Side-chain replacements in a minibinder against Cthe_2159

The target is the carbohydrate-binding domain-containing protein Cthe_2159 from Acetivibrio thermocellus.

Target sequence: CGGKGAVQPSGVSTGDVNAKIVFDNDKVNADNVDGLSVSEREVKITKPGMYTFSGTWNDGQILVDIGKEFEAVLVLDGVNITNTKSAPIYIKSAEKVKIELADGKDNVLTDAEFYEFEDPQDNKPNACIYSRDDITIKGNGNLTVNANFNNGIGTSNDLKITGGNITVKAFNNGLKGNDSVTISGGNIDITAEADGIKVENTEEPHKGYVNITGGTIKIRAKDDAIDSVRSVSINNADVKVSVGGKDVKCEGVLNIAEGCLGKLEE

Starting minibinder: MSIAEKAKITYMNLLKENADNVPEKIFIAAKYIKYLKLLMAKAEAAGDEEDLSELQEELASFLANESEYTGT

Backbone model:
């Protein structure tokens, strides 16, 4: 069931902030608003709201730390962000963050080959876009994720993709939603040195699933294209895969509609 | 904490996260070896003999036990 216009739960706030951040290589030009602080290699967001990013940033991180009861929207309005020591986007705390790909815009995110961790026992972030909380990718723009360290787009919770033209090249897994990965639209092209899409929560019976209800999805994976602990559902979508392992690895329930999953011919 | 100790923690955690995926563990092992060699080159250029010695010891130990780390 594809909930049209997913409703923000009552008591969750996206706040009043509506700020623009413009990168100019080594300079960050940001609106002066409460909840937004800028340092040499960091743009830190501490209040809910809408934050619109554009331009080229040679070495930096967007860090979101707004608390578990709040939501933020990050509008990618033509960014090219590199981080030479870690991930270009790290969501440390939020109820949910929505990454909106602005129409007609090209967005490129490139992380470091080797991350530097202040405390290596806390091994996060471990994806080019990493969130400790729910994340949604939406909109009709273009996104390229060059993940040189580990996963492409990863979350400790739920990852949802509702649209966009998204290319992920990942050293490890392409998309990783610990609890779930849900795709309802978009043109998604994944090249992964491990699994294309990985979901691994074994602790809760309602979690550990991949649900694809729309989109055109191409996966080139050195291991499995889709590796999900509990279930994989694919309906009303065009998924084509080329793998070293299994097209779908799942010890639970498979619900794959005829014609939705096939081999990628190149 | 030394650079060698930090590197080891990072890559042992990556291997642990991929415990059931031998092909990826092989790939992670190759990346760790590359990283240790990069760190050794930096330590040598800086004249940091203590870091260099510790990195060399870790690389030798890892190579000696690589098949156990990767499940090969």
């Amino acid at each position: 069931c594809g909930g049209k216009g997913a409703v923000q739960p009552s008591g969750v706030s996206t706040g009043d902030v509506n700020a623009k951040i413009v990168f100019d290589n080594d300079k960050v030009n940001a609106d002066n608003v409460d909840g937004l602080s800028v340092s040499e290699r960091e743009v830190k967001i501490t209040k809910p709201g809408m934050y619109t990013f554009s331009g080229t940033w040679n070495d930096g991180q967007i860090l979101v730390d707004i608390g578990k009861e709040f939501e933020a929207v990050l509008v990618l309005d033509g960014v090219n962000i590199t981080n030479t020591k870690s991930a270009p986007i790290y969501i440390k705390s939020a109820e949910k963050v929505k990454i909106e790909l602005a129409d007609g815009k090209d967005n490129v995110l490139t992380d470091a080959e080797f991350y530097e961790f202040e405390d290596p026992q806390d091994n996060k972030p471990n994806a080019c876009i990493y969130s400790r909380d729910d994340i949604t990718i939406k909109g009709n723009g273009n996104l390229t994720v060059n993940a040189n360290f580990n996963n492409g787009i990863g979350t400790s919770n739920d990852l949802k993709i509702t649209g966009g033209n998204i290319t992920v090249k990942a050293f490890n897994n392409g998309l990783k939603g610990n609890d779930s990965v849900t795709i309802s639209g978009g043109n998604i092209d994944i090249t992964a040195e491990a699994d294309g899409i990985k979901v691994e929560n074994t602790e809760e019976p309602h979690k550990g699933y991949v649900n694809i209800t729309g989109g055109t999805i191409k996966i080139r994976a050195k291991d499995d294209a889709i590796d999900s602990v509990r279930s994989v559902s694919i309906n009303n979508a065009d998924v084509k895969v080329s793998v070293g392992g299994k097209d779908v690895k799942c010890e639970g329930v498979l619900n794959i509609a005829e014609g939705c999953l096939g081999k990628l011919e190149e | 904490m030394s650079i060698a100790e930090k590197a080891k923690i990072t890559y042992m955690n990556l291997l642990k996260e991929n415990a059931d995926n031998v092909p990826e563990k092989i790939f992670i092992a190759a990346k760790y070896i590359k990283y240790l060699k990069l760190l050794m080159a930096k330590a040598e250029a800086a004249g940091d003999e203590e870091d260099l010695s510790e990195l060399q010891e870790e690389l030798a130990s890892f190579l000696a036990n690589e098949s156990e780390y990767t499940g090969t």

Every structure and every effect on binding described here is computed rather than measured.

The first step pairs I9A with K31A, and the outcome is a large loss of predicted binding. In the starting binder, I9 on helix 1 rests against target P120 and Q121. K31 on helix 2 hydrogen-bonds to the target backbone at E113 and N148 and lies against target F114, F149 and F171. With both cut back to alanine, no reliable bound arrangement emerges, though either replacement could be responsible.

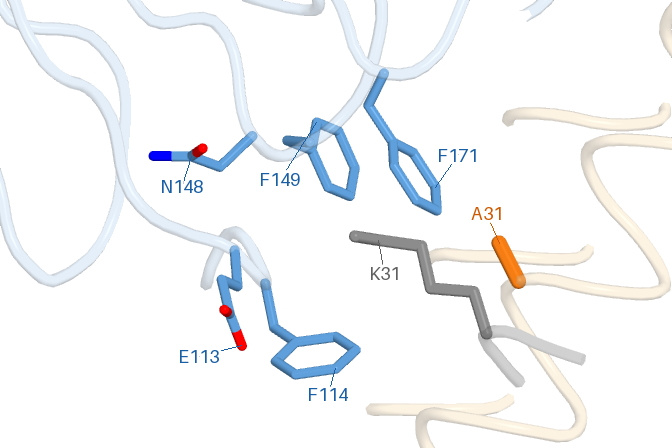
K31A near target E113, F114, N148, F149 and F171, with the old side chain in gray, the new one in orange and target residues in blue. In every panel, a dashed line is a polar contact in that particular model; the text follows the consensus of the predictions, so the two can differ.

With E17D and K34L, the predicted affinity falls. On binder helix 1, the shorter aspartate loses the hydrogen bond from E17 to target N123. On helix 2, K34 lies against target E113 and F114 and forms a salt bridge with E113, whereas the uncharged leucine only grazes F114. Both losses plausibly contribute.

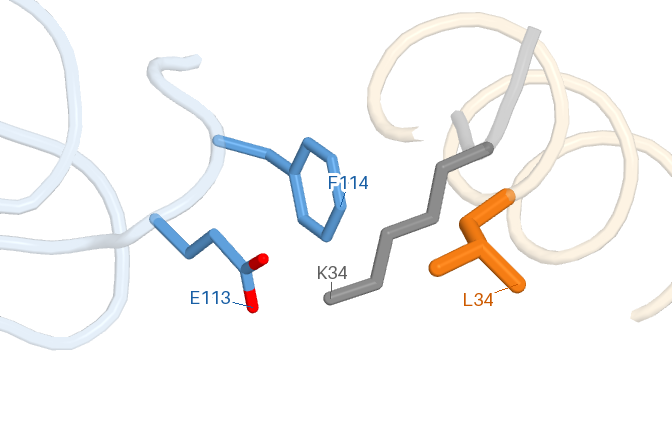
K34L beside target E113 and F114.

K6M with Y35D leaves the modelled hold on the target far looser. Binder K6 normally touches target P120, and Y35 meets target F114, but this variant finds no dependable placement. Aspartate is a poor partner for a phenylalanine ring, although the paired change cannot establish that as the cause.

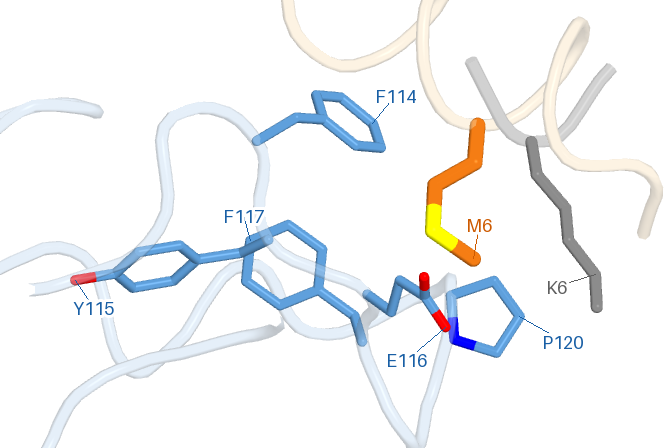
K6M with target F114, Y115, E116, F117 and P120.

The Y35K variant, modelled with the target, appears to be a much weaker binder, again without a convincing complex. This time binder position 35 changes alone. The likely reading is that target F114 favors a ring beside it over a flexible, charged side chain.

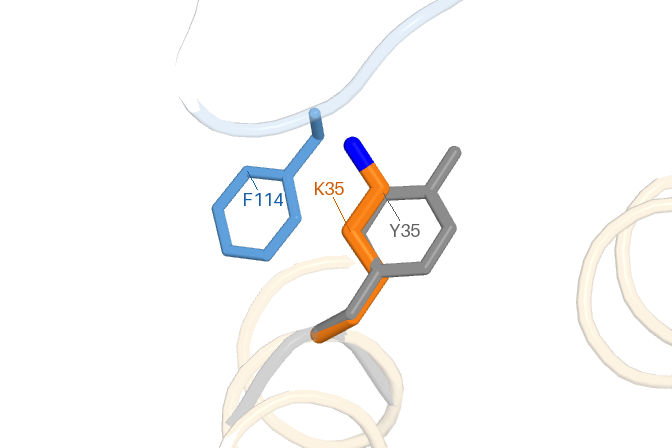
Y35K near target F114, with the variant laid onto the earlier design's pose.

For this binder, F27K is predicted to help binding. F27, on helix 2, sits against target F171 and E193. Lysine keeps the F171 contact and adds a salt bridge to E193, probably suiting a spot where a greasy ring adjoins an acid. Binder N18 also gains a hydrogen bond to target N172. F27K is carried forward into the working design, the baseline for each new step.

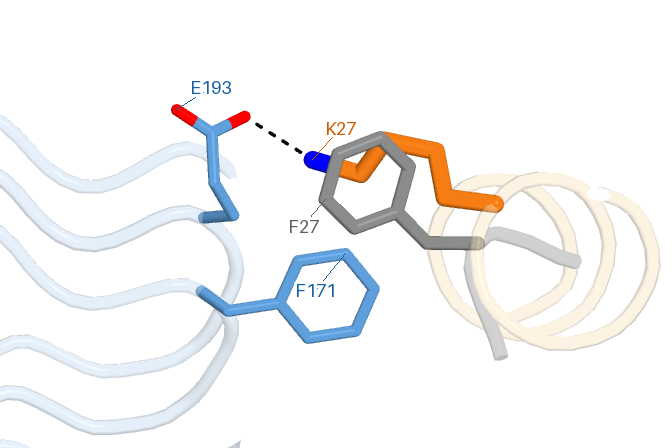
F27K beside target F171 and E193.

The outcome of I26Q is no real change in computed binding. Neither side chain at this helix 2 position makes steady contact with the target, and a lost contact between binder T10 and target F149 has no evident cost. The working design keeps I26.

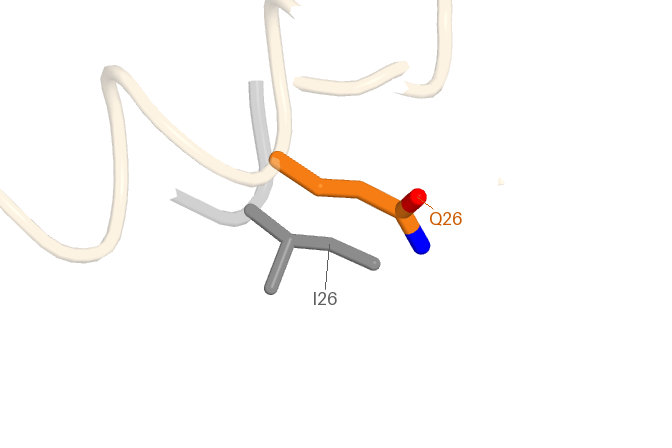
I26Q, with no target residue close enough to be drawn.

With I28Y and K31D, both on helix 2, the expected affinity drops. Tyrosine preserves the contact of I28 with target F171 and adds hydrogen bonds to target N150 and N172. Aspartate, however, gives up the lysine's bonds to the target backbone and puts a negative charge near target E113. That repulsion may hurt, but the tyrosine's own effect is not isolated.

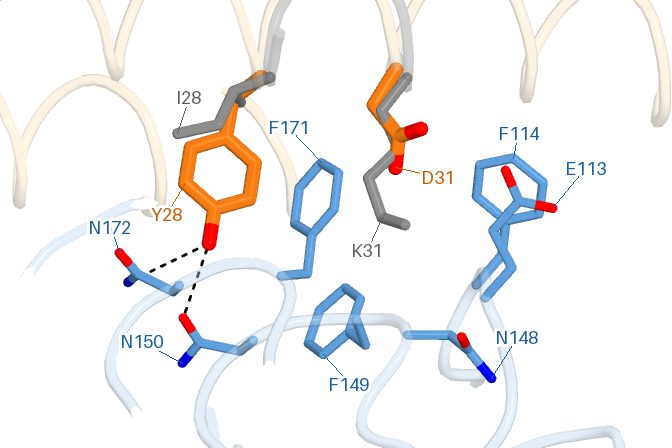
K31D and I28Y among target E113, F114, N148, F149, N150, F171 and N172.

E17N with D20P loosens the predicted hold relative to the working design. Binder N17 only brushes target N123, where E17 makes a hydrogen bond, and the bond from binder N18 to target N172 disappears. Loop position 20 has no steady target contact either way. Shortening residue 17 may be the problem, or proline may constrain the loop unfavorably.

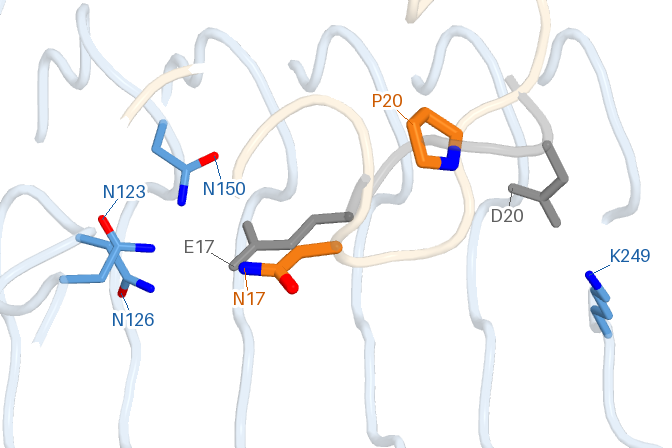
E17N and D20P with target N123, N126, N150 and K249.

The variant carrying T10M and N13T looks like a far weaker binder in the model. On helix 1 of the working design, T10 nestles against target F117 and F149, while N13 skims target P120 and N123. Methionine might crowd the rings, and threonine is not a good helix former, but there is no trustworthy complex to check either idea against.

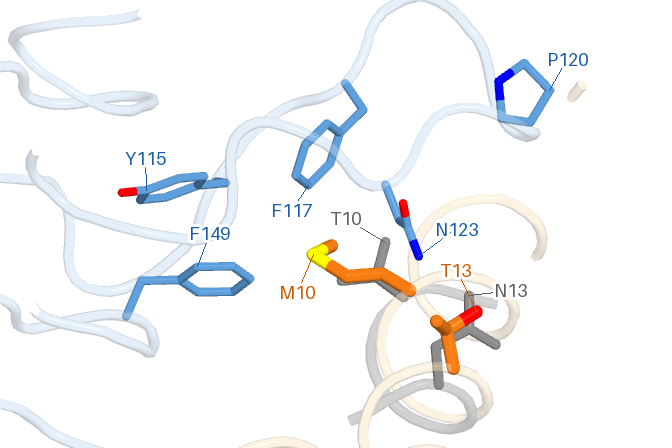
T10M and N13T near target Y115, F117, P120, N123 and F149.

Y11N is predicted to be binding-neutral. Binder Y11, on helix 1, makes only glancing contact with target E113, F114 and F149, so its ring seems dispensable. Other contacts shift in both directions: binder E17 gains a hydrogen bond to target N150, while binder K31 and K34 lose their packing against target F114. The replacement is not kept.

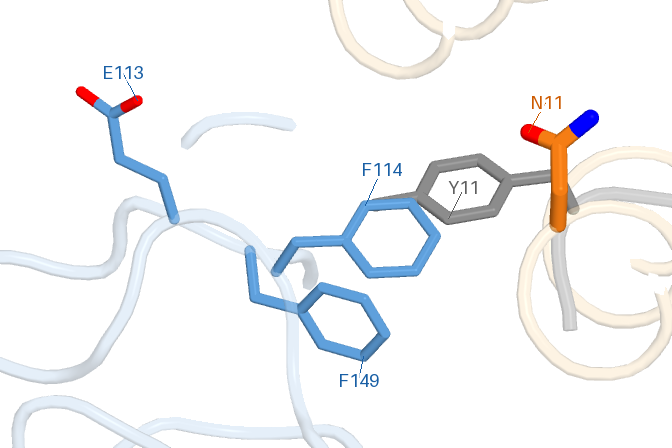
Y11N near target E113, F114 and F149.

The outcome of E24M with S53A is a large gain in predicted binding. On binder helix 2, E24 hardly reaches target F171, N172 and E193, whereas methionine settles against all of them and A194. It plausibly helps by filling this patch and removing a negative charge near E193. Position 53, on helix 3, has no steady target contact before or after, so the contacts point to M24 without proving it. Both replacements join the working design.

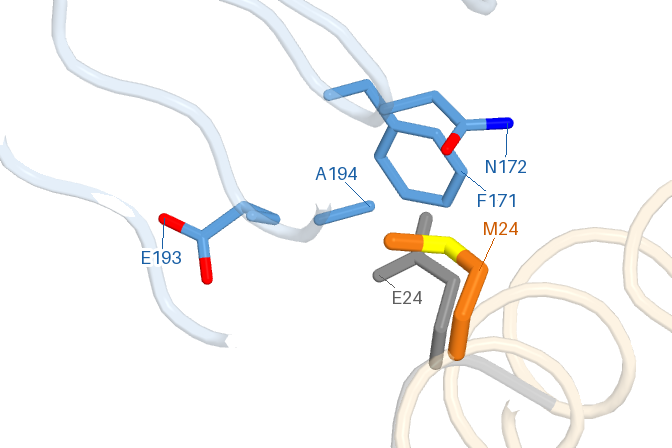
E24M with target F171, N172, E193 and A194.

With T10F and M24R, the computed affinity falls sharply. Binder R24 forms a salt bridge with target E193 and hydrogen-bonds to the target backbone, but lacks methionine's packing against target N172 and A194. Binder F10 meets target F149 and N150 instead of F117, and binder I9 comes away from target P120 and Q121. The bulkier residues seem to shift the binder, at a cost the new polar bonds do not repay.

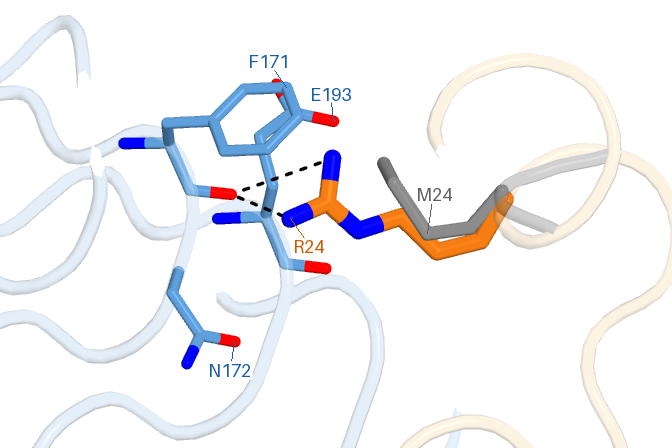
M24R near target F171, N172 and E193, with the old binder laid onto the new pose.

Y35H with L38I leaves the predicted hold about as it is. Both helix 2 positions still lean on target F114. Set beside the lysine and aspartate variants at binder position 35, histidine suggests that another flat ring can stand in for tyrosine. Neither replacement is adopted.

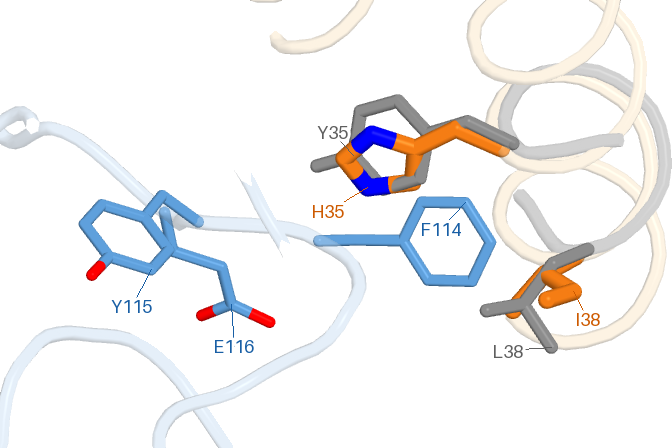
Y35H and L38I beside target F114, Y115 and E116.

Modelled in complex with the target, the variant with I9F and K42L seems no different as a binder. On helix 1, F9 retains the contacts with target P120 and Q121 and extends to N123, while binder E17 loses its hydrogen bond there, so the changes may cancel. On helix 2, K42L removes only a faint contact with target E116. The working design stays the same.

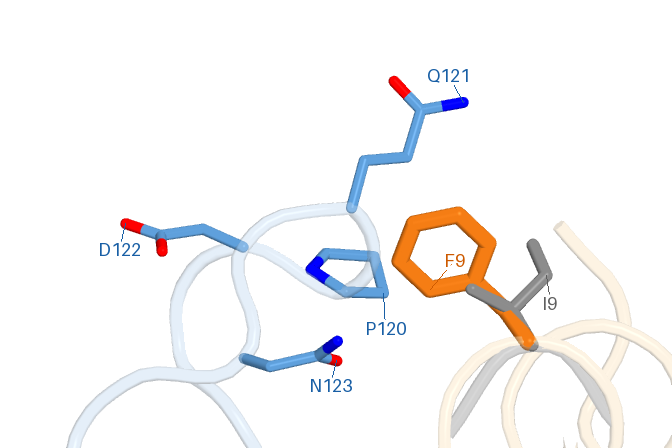
I9F with target P120, Q121, D122 and N123.

For this binder, I28Y alone is predicted to hinder binding severely. I28 sits against target F171, and with tyrosine there the binder cannot be placed with confidence. The larger ring may be hard to accommodate. It does find room in the earlier, also weakened variant with K31D, before M24 and A53 are present, and the contacts do not explain that difference.

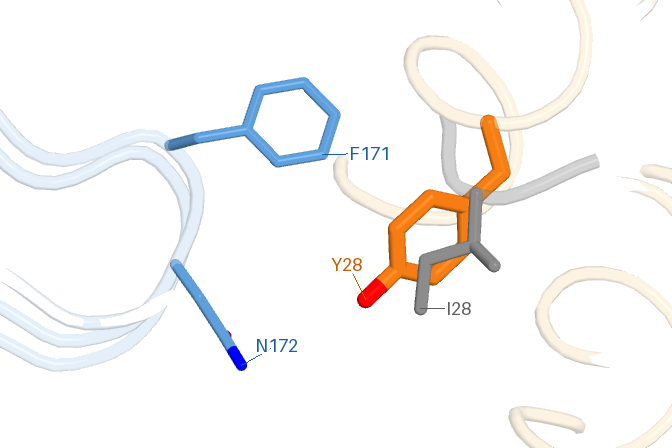
I28Y beside target F171 and N172.

The outcome of K27R is essentially unchanged predicted binding. Arginine keeps the lysine's packing against target F171 and E193 and its salt bridge to E193. An added hydrogen bond to that residue's backbone brings no clear benefit. Either long, positive side chain seems to serve, and the binder retains K27.

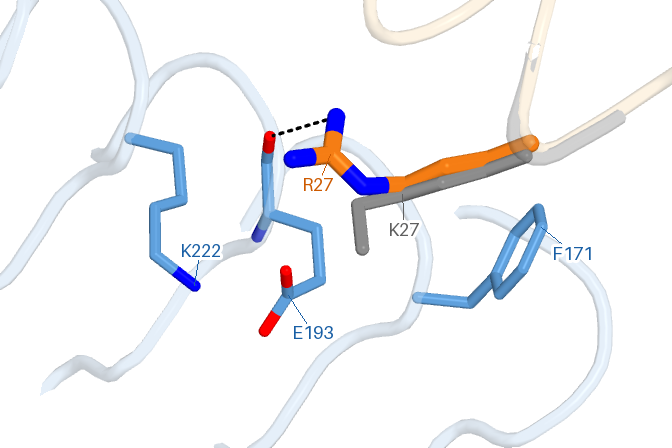
K27R with target F171, E193 and K222.

With N13S, the modelled affinity stays about where it is. Serine on binder helix 1 hydrogen-bonds to target N123, which N13 only brushes, while binder K34 loses its packing against target E113. The new bond yields no apparent net gain, so N13 stays.

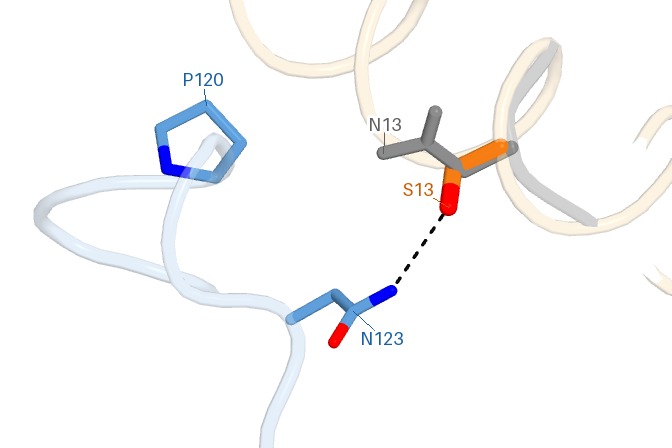
N13S near target P120 and N123.

K27H with K31F leaves the predicted hold far looser than in the working design. Binder H27 still touches target F171 but has no salt bridge to E193. Binder F31 lies against target E113, F114 and F171, yet cannot donate the lysine's hydrogen bonds to the target backbone. Packing alone appears insufficient at one or both positions.

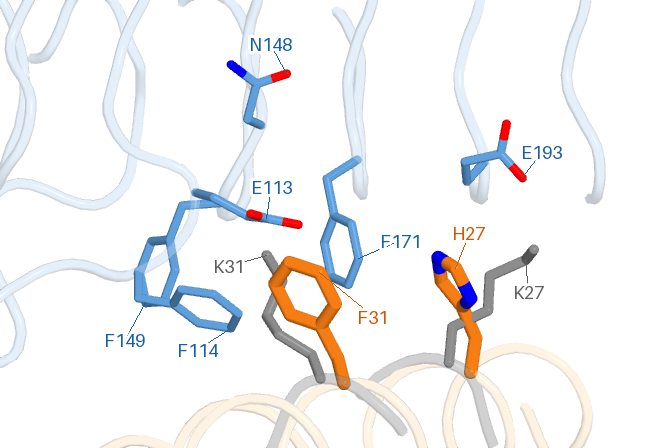
K31F and K27H among target E113, F114, N148, F149, F171 and E193.

The best design overall carries E24M, F27K and S53A. It is predicted to bind far better than the starting binder, and its interface is modelled with confidence.

Final sequence: MSIAEKAKITYMNLLKENADNVPMKIKIAAKYIKYLKLLMAKAEAAGDEEDLAELQEELASFLANESEYTGT

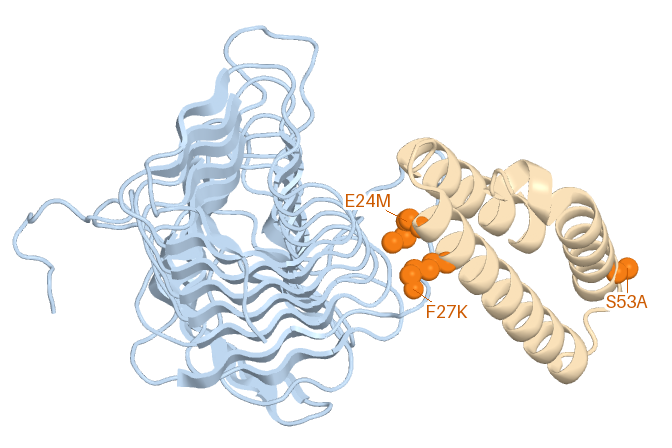
The whole final complex, with the target in pale blue, the binder in pale orange and the side chains that differ from the start as orange spheres.

The predictions favor a binder whose helix 2 covers the target's loop phenylalanines while satisfying the polar groups beside them. Around target F171 and E193, that means a flexible, nonpolar methionine at binder position 24, lysine or arginine at 27, and isoleucine rather than tyrosine at 28. Around target F114, they favor a binder lysine at 31 to reach the target backbone, another at 34 to pair with target E113, a ring such as tyrosine or histidine at 35, and leucine or isoleucine at 38. On helix 1, they favor a sizeable hydrophobic residue at 9 against target P120 and Q121, a small threonine at 10, and a glutamate at 17 long enough to reach target N123.

The evidence is most direct for binder positions 27, 28 and 35, since the other preferences come from paired replacements. With that caution, the predictions argue against a charged side chain at 35, giving up the lysine at 31, shortening residue 17, adding bulk at 10 or 28, and trading the close packing at 24 for extra polar bonds.